Side-chain requirements of a nanobody modelled against a folate-pathway kinase

An aspartate, set between two isoleucines on a β-strand, placed a negative charge within an otherwise hydrophobic stretch of the site studied here. Acidic helical residues and several loops completed the site, which belonged to 2-amino-4-hydroxy-6-hydroxymethyldihydropteridine diphosphokinase from Gammaproteobacteria.

Target sequence: MIVYLGVGSNIDADHHINIAKQAIQTYYPSSQFSRTFESEAVGFVGDNFLNLVAEIETSTPLEQLIEDIKHLEDQLGRVRGGEKFSSRTIDIDILLYGDLICEKPIVLPRDEILENAYVLWPLSEMRPLLKVPGSNQTYSQKWQAFNKDSQKIVPLDKNG

Starting binder, a 119-residue nanobody (VHH): QVQLVESGGGVVQPGRSLRLSCAASGFTVSRYSMGWYRQAPGKQRELVAYIDSYYGEIRYADSVKGRFTISRDNSKNTMYLQMNSLKPEDTAVYYCARVSRGGGGLIYWGQGTQVTVSS

The two are predicted to dock like this:
Amino acid sequence: MIVYLGVGSNIDADHHINIAKQAIQTYYPSSQFSRTFESEAVGFVGDNFLNLVAEIETSTPLEQLIEDIKHLEDQLGRVRGGEKFSSRTIDIDILLYGDLICEKPIVLPRDEILENAYVLWPLSEMRPLLKVPGSNQTYSQKWQAFNKDSQKIVPLDKNG
Amino acid sequence: QVQLVESGGGVVQPGRSLRLSCAASGFTVSRYSMGWYRQAPGKQRELVAYIDSYYGEIRYADSVKGRFTISRDNSKNTMYLQMNSLKPEDTAVYYCARVSRGGGGLIYWGQGTQVTVSS
């Protein structure tokens, strides 16, 4: 099963993104990563966000994968300090689980994929031919149609 | 068209309760991260209560923990803030918002509803 993960941080974000990538590669050796993108924090107190998309391959069922990722988030956040419950040291979200469309145990595909540049840009760049589940349109087509002026975001690495 | 309409504000005595409602249209409240913010005169708008779209995790500001409860009613597409044991320092305009789970996303604000706690 090919799974796409959204990875984000706004506290010591370079460090937390790097340790998250290392941990994901350790648990999912075939993982691949998009470029990292920077955007301003909106609605939360903190520094700018760094976000990327990871592609993993797993045979783990969705319900178990949710628990495995939750455990990984806890380990990565608690190792760095753990004292700020409301902090966003690291988030790792299941964005897509193959072509699955469901409401439970979590909503898939995630709505933020098509609505937020911090997900859509990295995903569409990484897999431009990947189709939106249940649609003939690709994520690249969705990115081309996206109102890019509506959200401030920049890539950090231009040698991608 | 994303719209958020708050209601339920008013003037109450300390120690009493109020329930705020946030009626949403243009999206399904259970699919998005939602928050209640408040802004007292002369202060910055602050997050009071938050419910996350991914796991449904709920967080509160320390100043309201144990007194305020955020919830959703999916059949009415409405978010609520139950405010118990109100204090004068809770006096503010309260806003509901649809917020991004990550950075850089859009925030959609309601118009706000006034809560005044005075003896």

Every structure and outcome was predicted by computation, and nothing was measured. Residues were numbered sequentially, without an antibody scheme. At each step, a script introduced mutations into the best design so far, termed the parent.

In the starting model, the binder's CDR1 loop faced target E103, D111 and E115. CDR2 and CDR3 converged on the strand aspartate, D93, and CDR3 continued along the target segment from S39 to G43.

(1) With Y54F+R101Q, the modelled interface deteriorated sharply. In CDR2, Y54 had rested against target D93, I94, I106 and R110 and hydrogen-bonded to the I94 backbone, while R101 in CDR3 had formed a salt bridge with target D93. The variant could not be placed reliably. Loss of the hydroxyl, the positive charge or both may have been responsible.

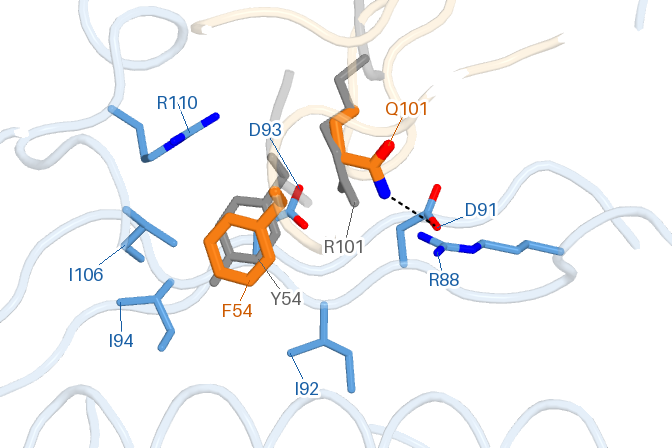
Y54F+R101Q near target D93, I94, I106 and R110, with old side chains in gray, new ones in orange and target residues in blue. Only one of the repeated predictions is pictured each time, with dashes for its possible hydrogen bonds; a bond that most other predictions lack is treated as absent in the text.

(2) S53W caused a large deterioration. The small CDR2 serine had hydrogen-bonded to target R110, and no dependable arrangement emerged with tryptophan, whose ring was perhaps too bulky for the position.

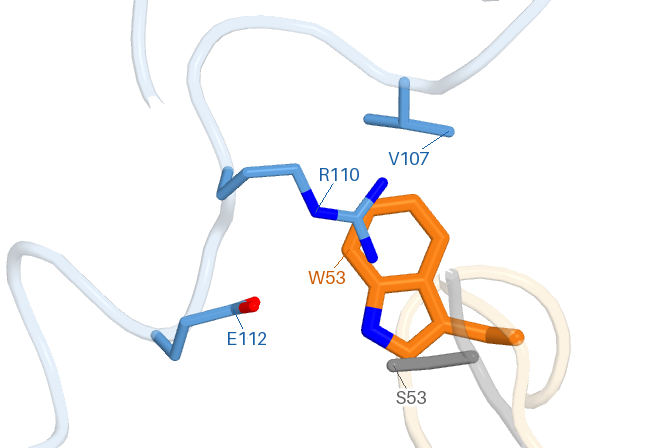
S53W, laid onto the parent's pose, with target V107, R110 and E112.

(3) Y55P made the modelled interface deteriorate. This CDR2 tyrosine had lain against K70 on a target helix, and the variant's position was uncertain. Proline both removes the aromatic surface and restricts the backbone, and either effect could have mattered.

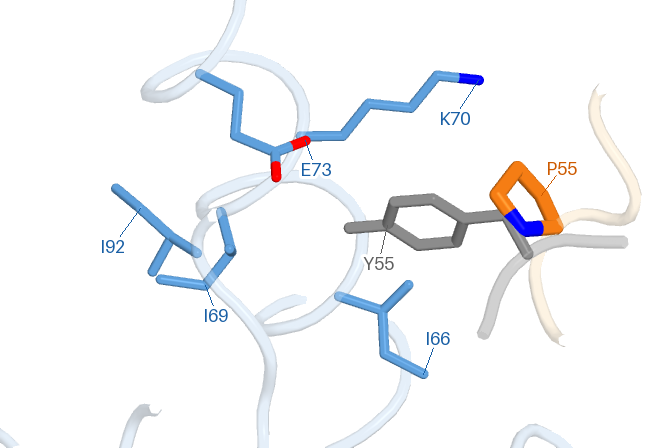
Y55P with target I66, K70 and E73.

(4) After R98N+S100Y+L106E, all in CDR3, the modelled interface deteriorated greatly. Binder R98 had paired with target E115, binder L106 had touched target Q151, and binder S100 had only grazed the surface. The new contacts could not be trusted. Removing a positive charge and adding a negative one may have suited this acidic region poorly, although the bulky tyrosine could also have contributed.

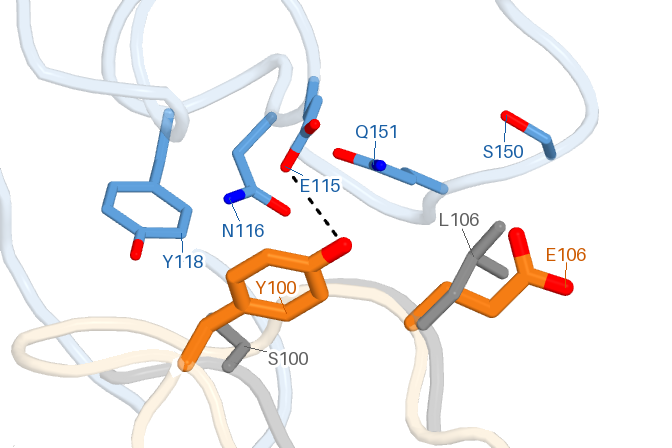
S100Y+L106E with target E115, N116, Y118 and Q151.

(5) Y50Q+R101K left the modelled interface about level, and the parent was retained. In CDR2, Y50 had merely brushed target F44 and R88, and glutamine made no lasting contact. Binder K101 preserved the salt bridge to target D93 and added a backbone hydrogen bond to target Y118, while contacts elsewhere were both gained and lost. Either positive side chain therefore seemed able to serve the aspartate.

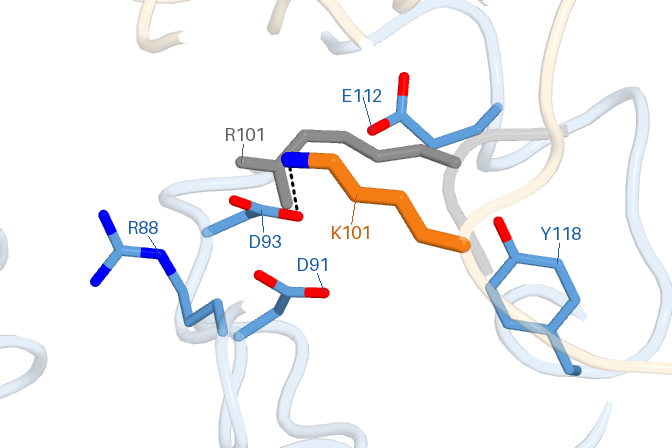
R101K with target R88, D93 and Y118.

(6) A steep deterioration followed R31G+R59L. In CDR1, R31 had formed salt bridges with target E103 and D111 and leaned on target V107, while R59 in CDR2 had lain against target F85. No credible placement was found for the variant. The lost salt bridges were a plausible cause, but the two mutations were not separated here.

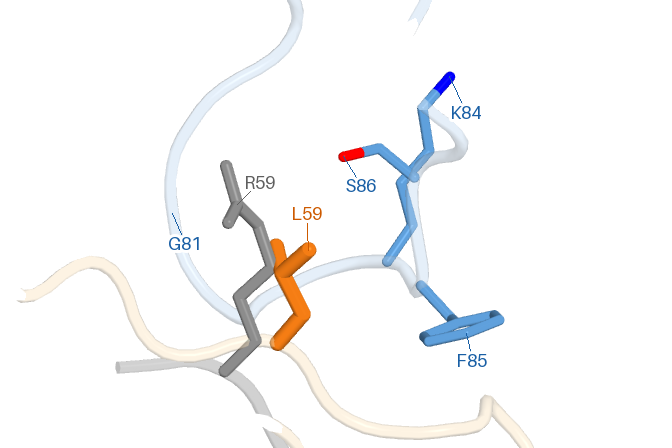
R59L with target G81, K84, F85 and S86.

(7) With G104P, the modelled interface improved, and the variant became the parent. The CDR3 glycine had made backbone hydrogen bonds to target S39 and E40, whereas proline nestled against target S39, E40, A41, F49 and Y118. Elsewhere, binder E57 gained a salt bridge to target K70, and binder R101 no longer sat near the like charge of target R88. The benefit may have come from the ring's packing, these wider adjustments or both.

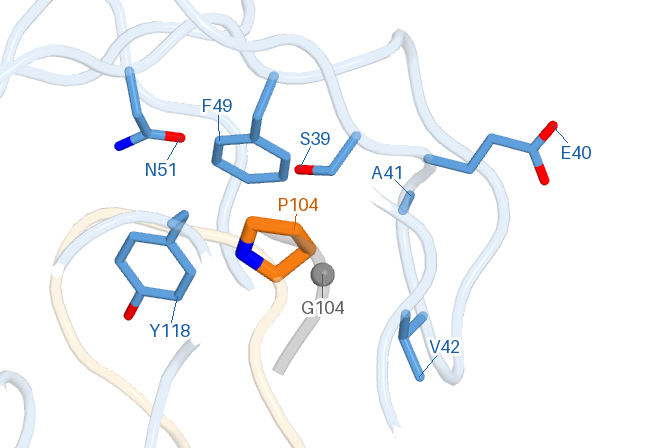
G104P with target S39, E40, A41, F49 and Y118.

(8) S100D+P104G+L106K improved the modelled interface and was carried forward, undoing the proline. The binder shifted, and the backbone of its restored G104 bonded to target R88. Binder D100 kept serine's hydrogen bond to target N116, despite lying near the negative E112 and E115. Binder K106 lay against target V42 and bonded to N116, where leucine had made only glancing contact. The CDR3 backbone also gained bonds to target E112, D93 and N51, suggesting a reseated loop for which no single mutation could be credited.

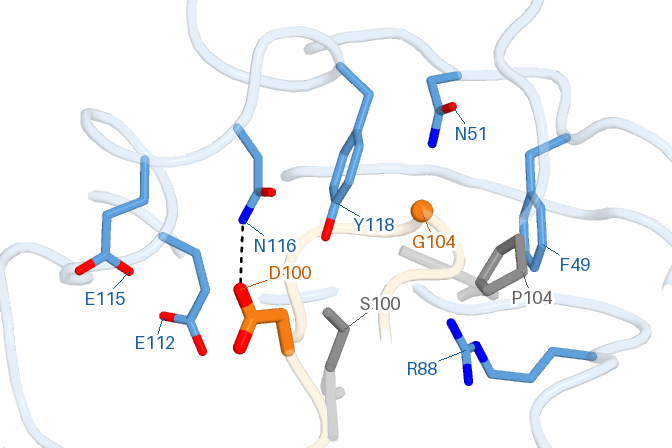
S100D+P104G, with the old binder laid onto the new pose, beside target R88, E112, E115 and N116.

(9) R31S made the modelled interface deteriorate severely. The arginine had still bridged target E103 and D111 and rested on target V107, and with serine the binder had no reliable position. This single mutation suggested that CDR1 needed the reach and charge of arginine.

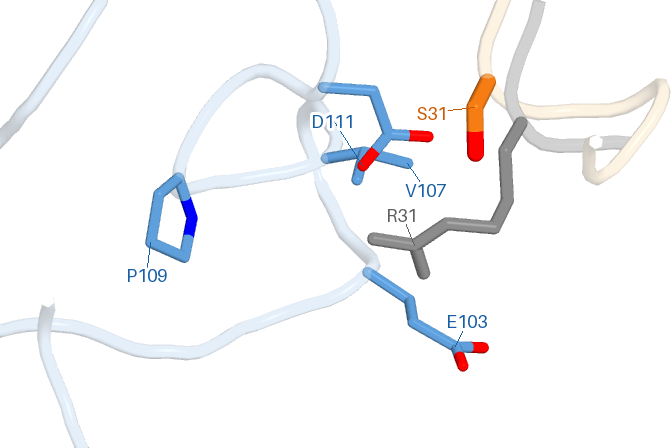
R31S with target E103, V107 and D111.

(10) The modelled interface was essentially unchanged by I107V, which was not kept. Both residues at this CDR3 position made a backbone-to-backbone hydrogen bond with target V42 and touched F44, so isoleucine's extra carbon appeared dispensable.

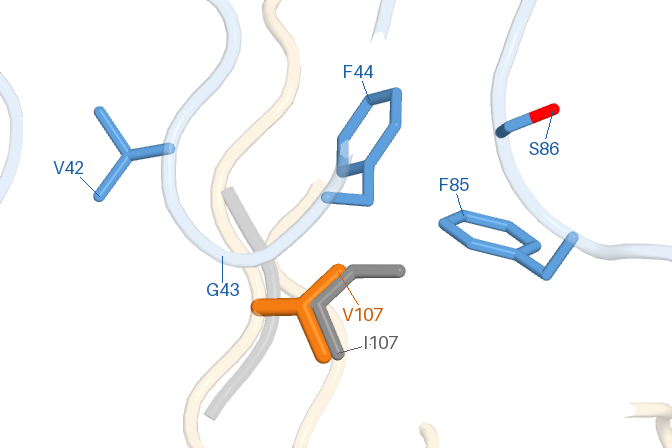
I107V with target V42, G43 and F44.

(11) Y55N+R98Y brought a marked deterioration. Binder Y55 had by now packed against target I66 and K70 and hydrogen-bonded to E73, while binder R98 had retained its salt bridge to target E115. The variant's contacts were unresolved. Asparagine lacks the ring and tyrosine lacks the charge, so either attachment may have suffered.

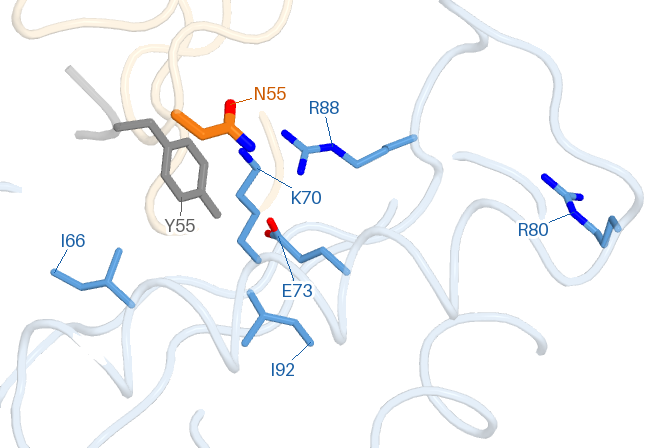
Y55N with target I66, K70 and E73.

(12) Under G103F, the modelled interface deteriorated sharply. The backbone of this CDR3 glycine had bonded to N51 on a target strand, and the variant could not be positioned with confidence. A loop lying so close to the strand probably left little room for a phenyl ring.

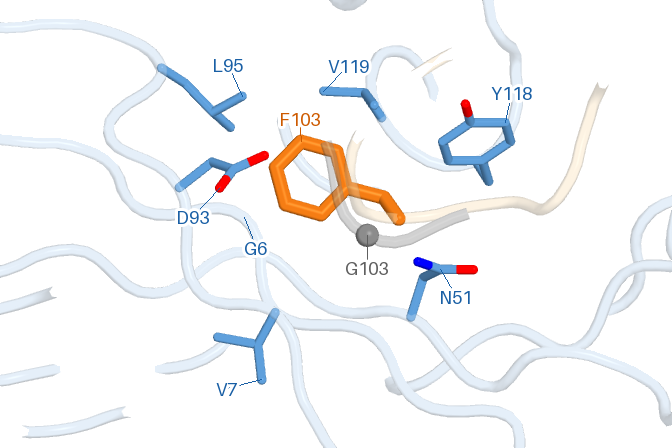
G103F with target N51, D93, L95 and Y118.

(13) G104P, applied to the current parent, produced a large deterioration. Glycine's backbone had bonded to target R88, and proline yielded no trustworthy pose. The same mutation had helped in step 7, before S100D+L106K were present, which suggested that the reseated CDR3 required a backbone geometry unavailable to proline.

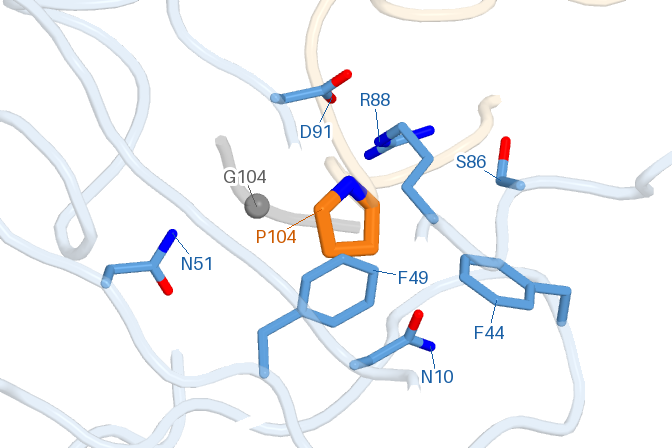
G104P, laid onto the parent's pose, with target F44, F49, N51 and R88.

(14) With R31L+R101H+G103Q, the modelled interface deteriorated heavily. The binder's arginines had supplied salt bridges, R31 to target E103 and D111 and R101 to target D93, while its G103 backbone had bonded to target N51. The variant's placement was uncertain. Leucine is uncharged, histidine mostly so, and glutamine adds bulk, so any of the three could have contributed.

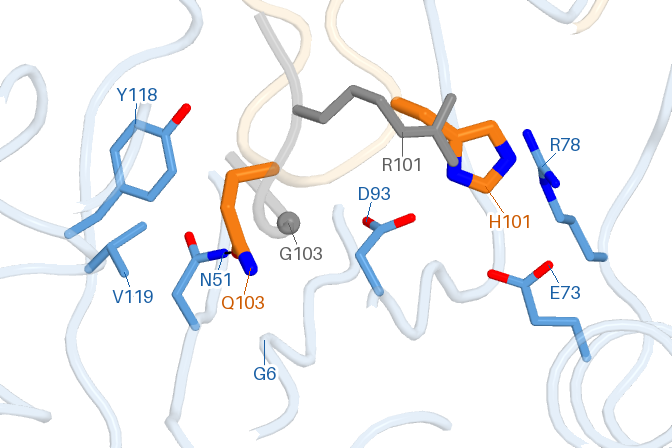
R101H+G103Q with target N51, D93 and Y118.

(15) R98T+D100Q led to a pronounced deterioration. Binder T98 made no persistent contact in place of the salt bridge to target E115. Binder Q100 only skimmed target R88, N116 and Y118, where aspartate had bonded to N116. The binder also shifted, and its Y55 lost the bond to target E73. Any relief from removing a negative charge near the target's glutamates was apparently outweighed.

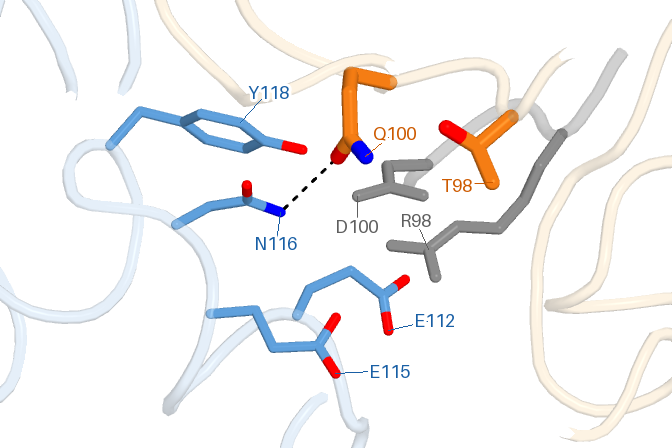
R98T+D100Q with target E112, E115, N116 and Y118.

(16) After S33D+I107V, the modelled interface improved, and both mutations passed into the parent. Binder V107 kept isoleucine's contacts with target V42 and F44. Because I107V alone had been neutral in step 10, S33D in CDR1 was the likelier source of the gain. Neither serine nor aspartate steadily touched the target, however, so direct contacts did not explain it. A new bond from the binder's R31 backbone to target R110 hinted at an indirect effect.

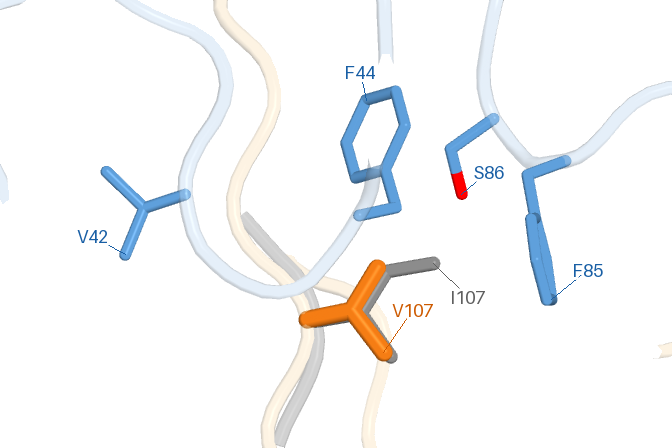
I107V with target V42, F44, F85 and S86.

(17) The modelled interface deteriorated greatly with R31H+Y32N+D100T. Binder H31 still reached target E103 and D111, but without salt bridges. Binder Y32 had covered target D111, E112 and E115 and bonded to E115, whereas asparagine scarcely reached D111. At binder position 100, threonine exchanged the bond to target N116 for contacts with S86 and Y118. Together, the mutations appeared to loosen the predicted hold on the acidic patch.

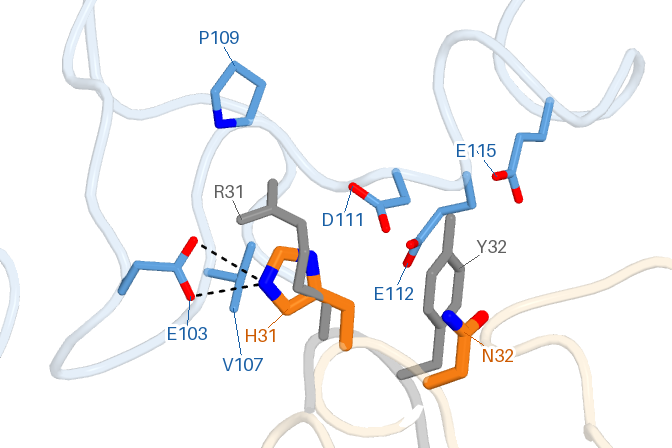
R31H+Y32N with target E103, D111, E112 and E115.

(18) D100S+G102Y+G104P caused a severe deterioration. Binder S100 lacked aspartate's bond to target N116, and the backbone bonds from the two glycines to target D93 and R88 disappeared. Binder Y102 instead pressed against target G6, V7, D91, Y118 and V119, with a backbone bond to N51, while binder P104 met target S39, F49 and Y118. This added packing seemingly could not replace the loop's polar contacts.

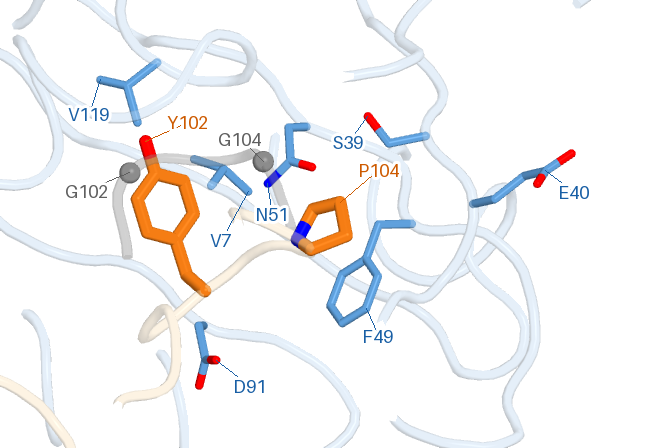
G102Y+G104P, with the old binder laid onto the new pose, beside target V7, S39, F49, N51 and V119.

The best design overall came from step 16 and differed from the start by S33D+S100D+L106K+I107V. Its modelled interface was greatly improved over the starting one and was predicted with confidence.

Final sequence: QVQLVESGGGVVQPGRSLRLSCAASGFTVSRYDMGWYRQAPGKQRELVAYIDSYYGEIRYADSVKGRFTISRDNSKNTMYLQMNSLKPEDTAVYYCARVDRGGGGKVYWGQGTQVTVSS

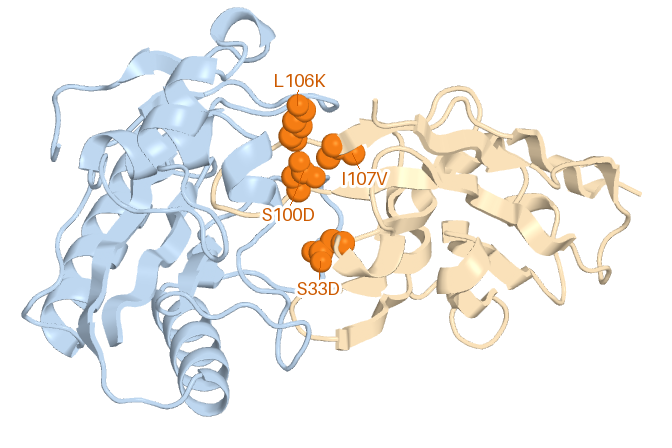
The whole final complex, with the target in pale blue, the binder in pale orange and side chains that differ from the start as orange spheres.

Overall, the predictions favored long, positive binder side chains opposite the target's acids: R31 for target E103 and D111, R98 for target E115, and R101, or possibly lysine, for target D93. Of these, only R31 was tested alone. They also favored tyrosines that combined packing with a hydrogen bond, with binder Y32 on the acidic patch, Y54 on the strand bearing target D93, and Y55 on the helix bearing target K70. Here only Y55 was isolated.

In CDR3, the preferred arrangement kept glycines at 102 to 104, allowing the backbone to approach the target, flanked by D100 and K106, which arrived together. Either isoleucine or valine suited binder position 107 against target F44, and aspartate at binder position 33 seemed to help indirectly. The predictions argued against removing the salt bridges, adding bulk at binder positions 53 or 103, and placing proline at 55. Proline at 104 suited only the starting loop, and glycine was preferred once D100 and K106 were in place.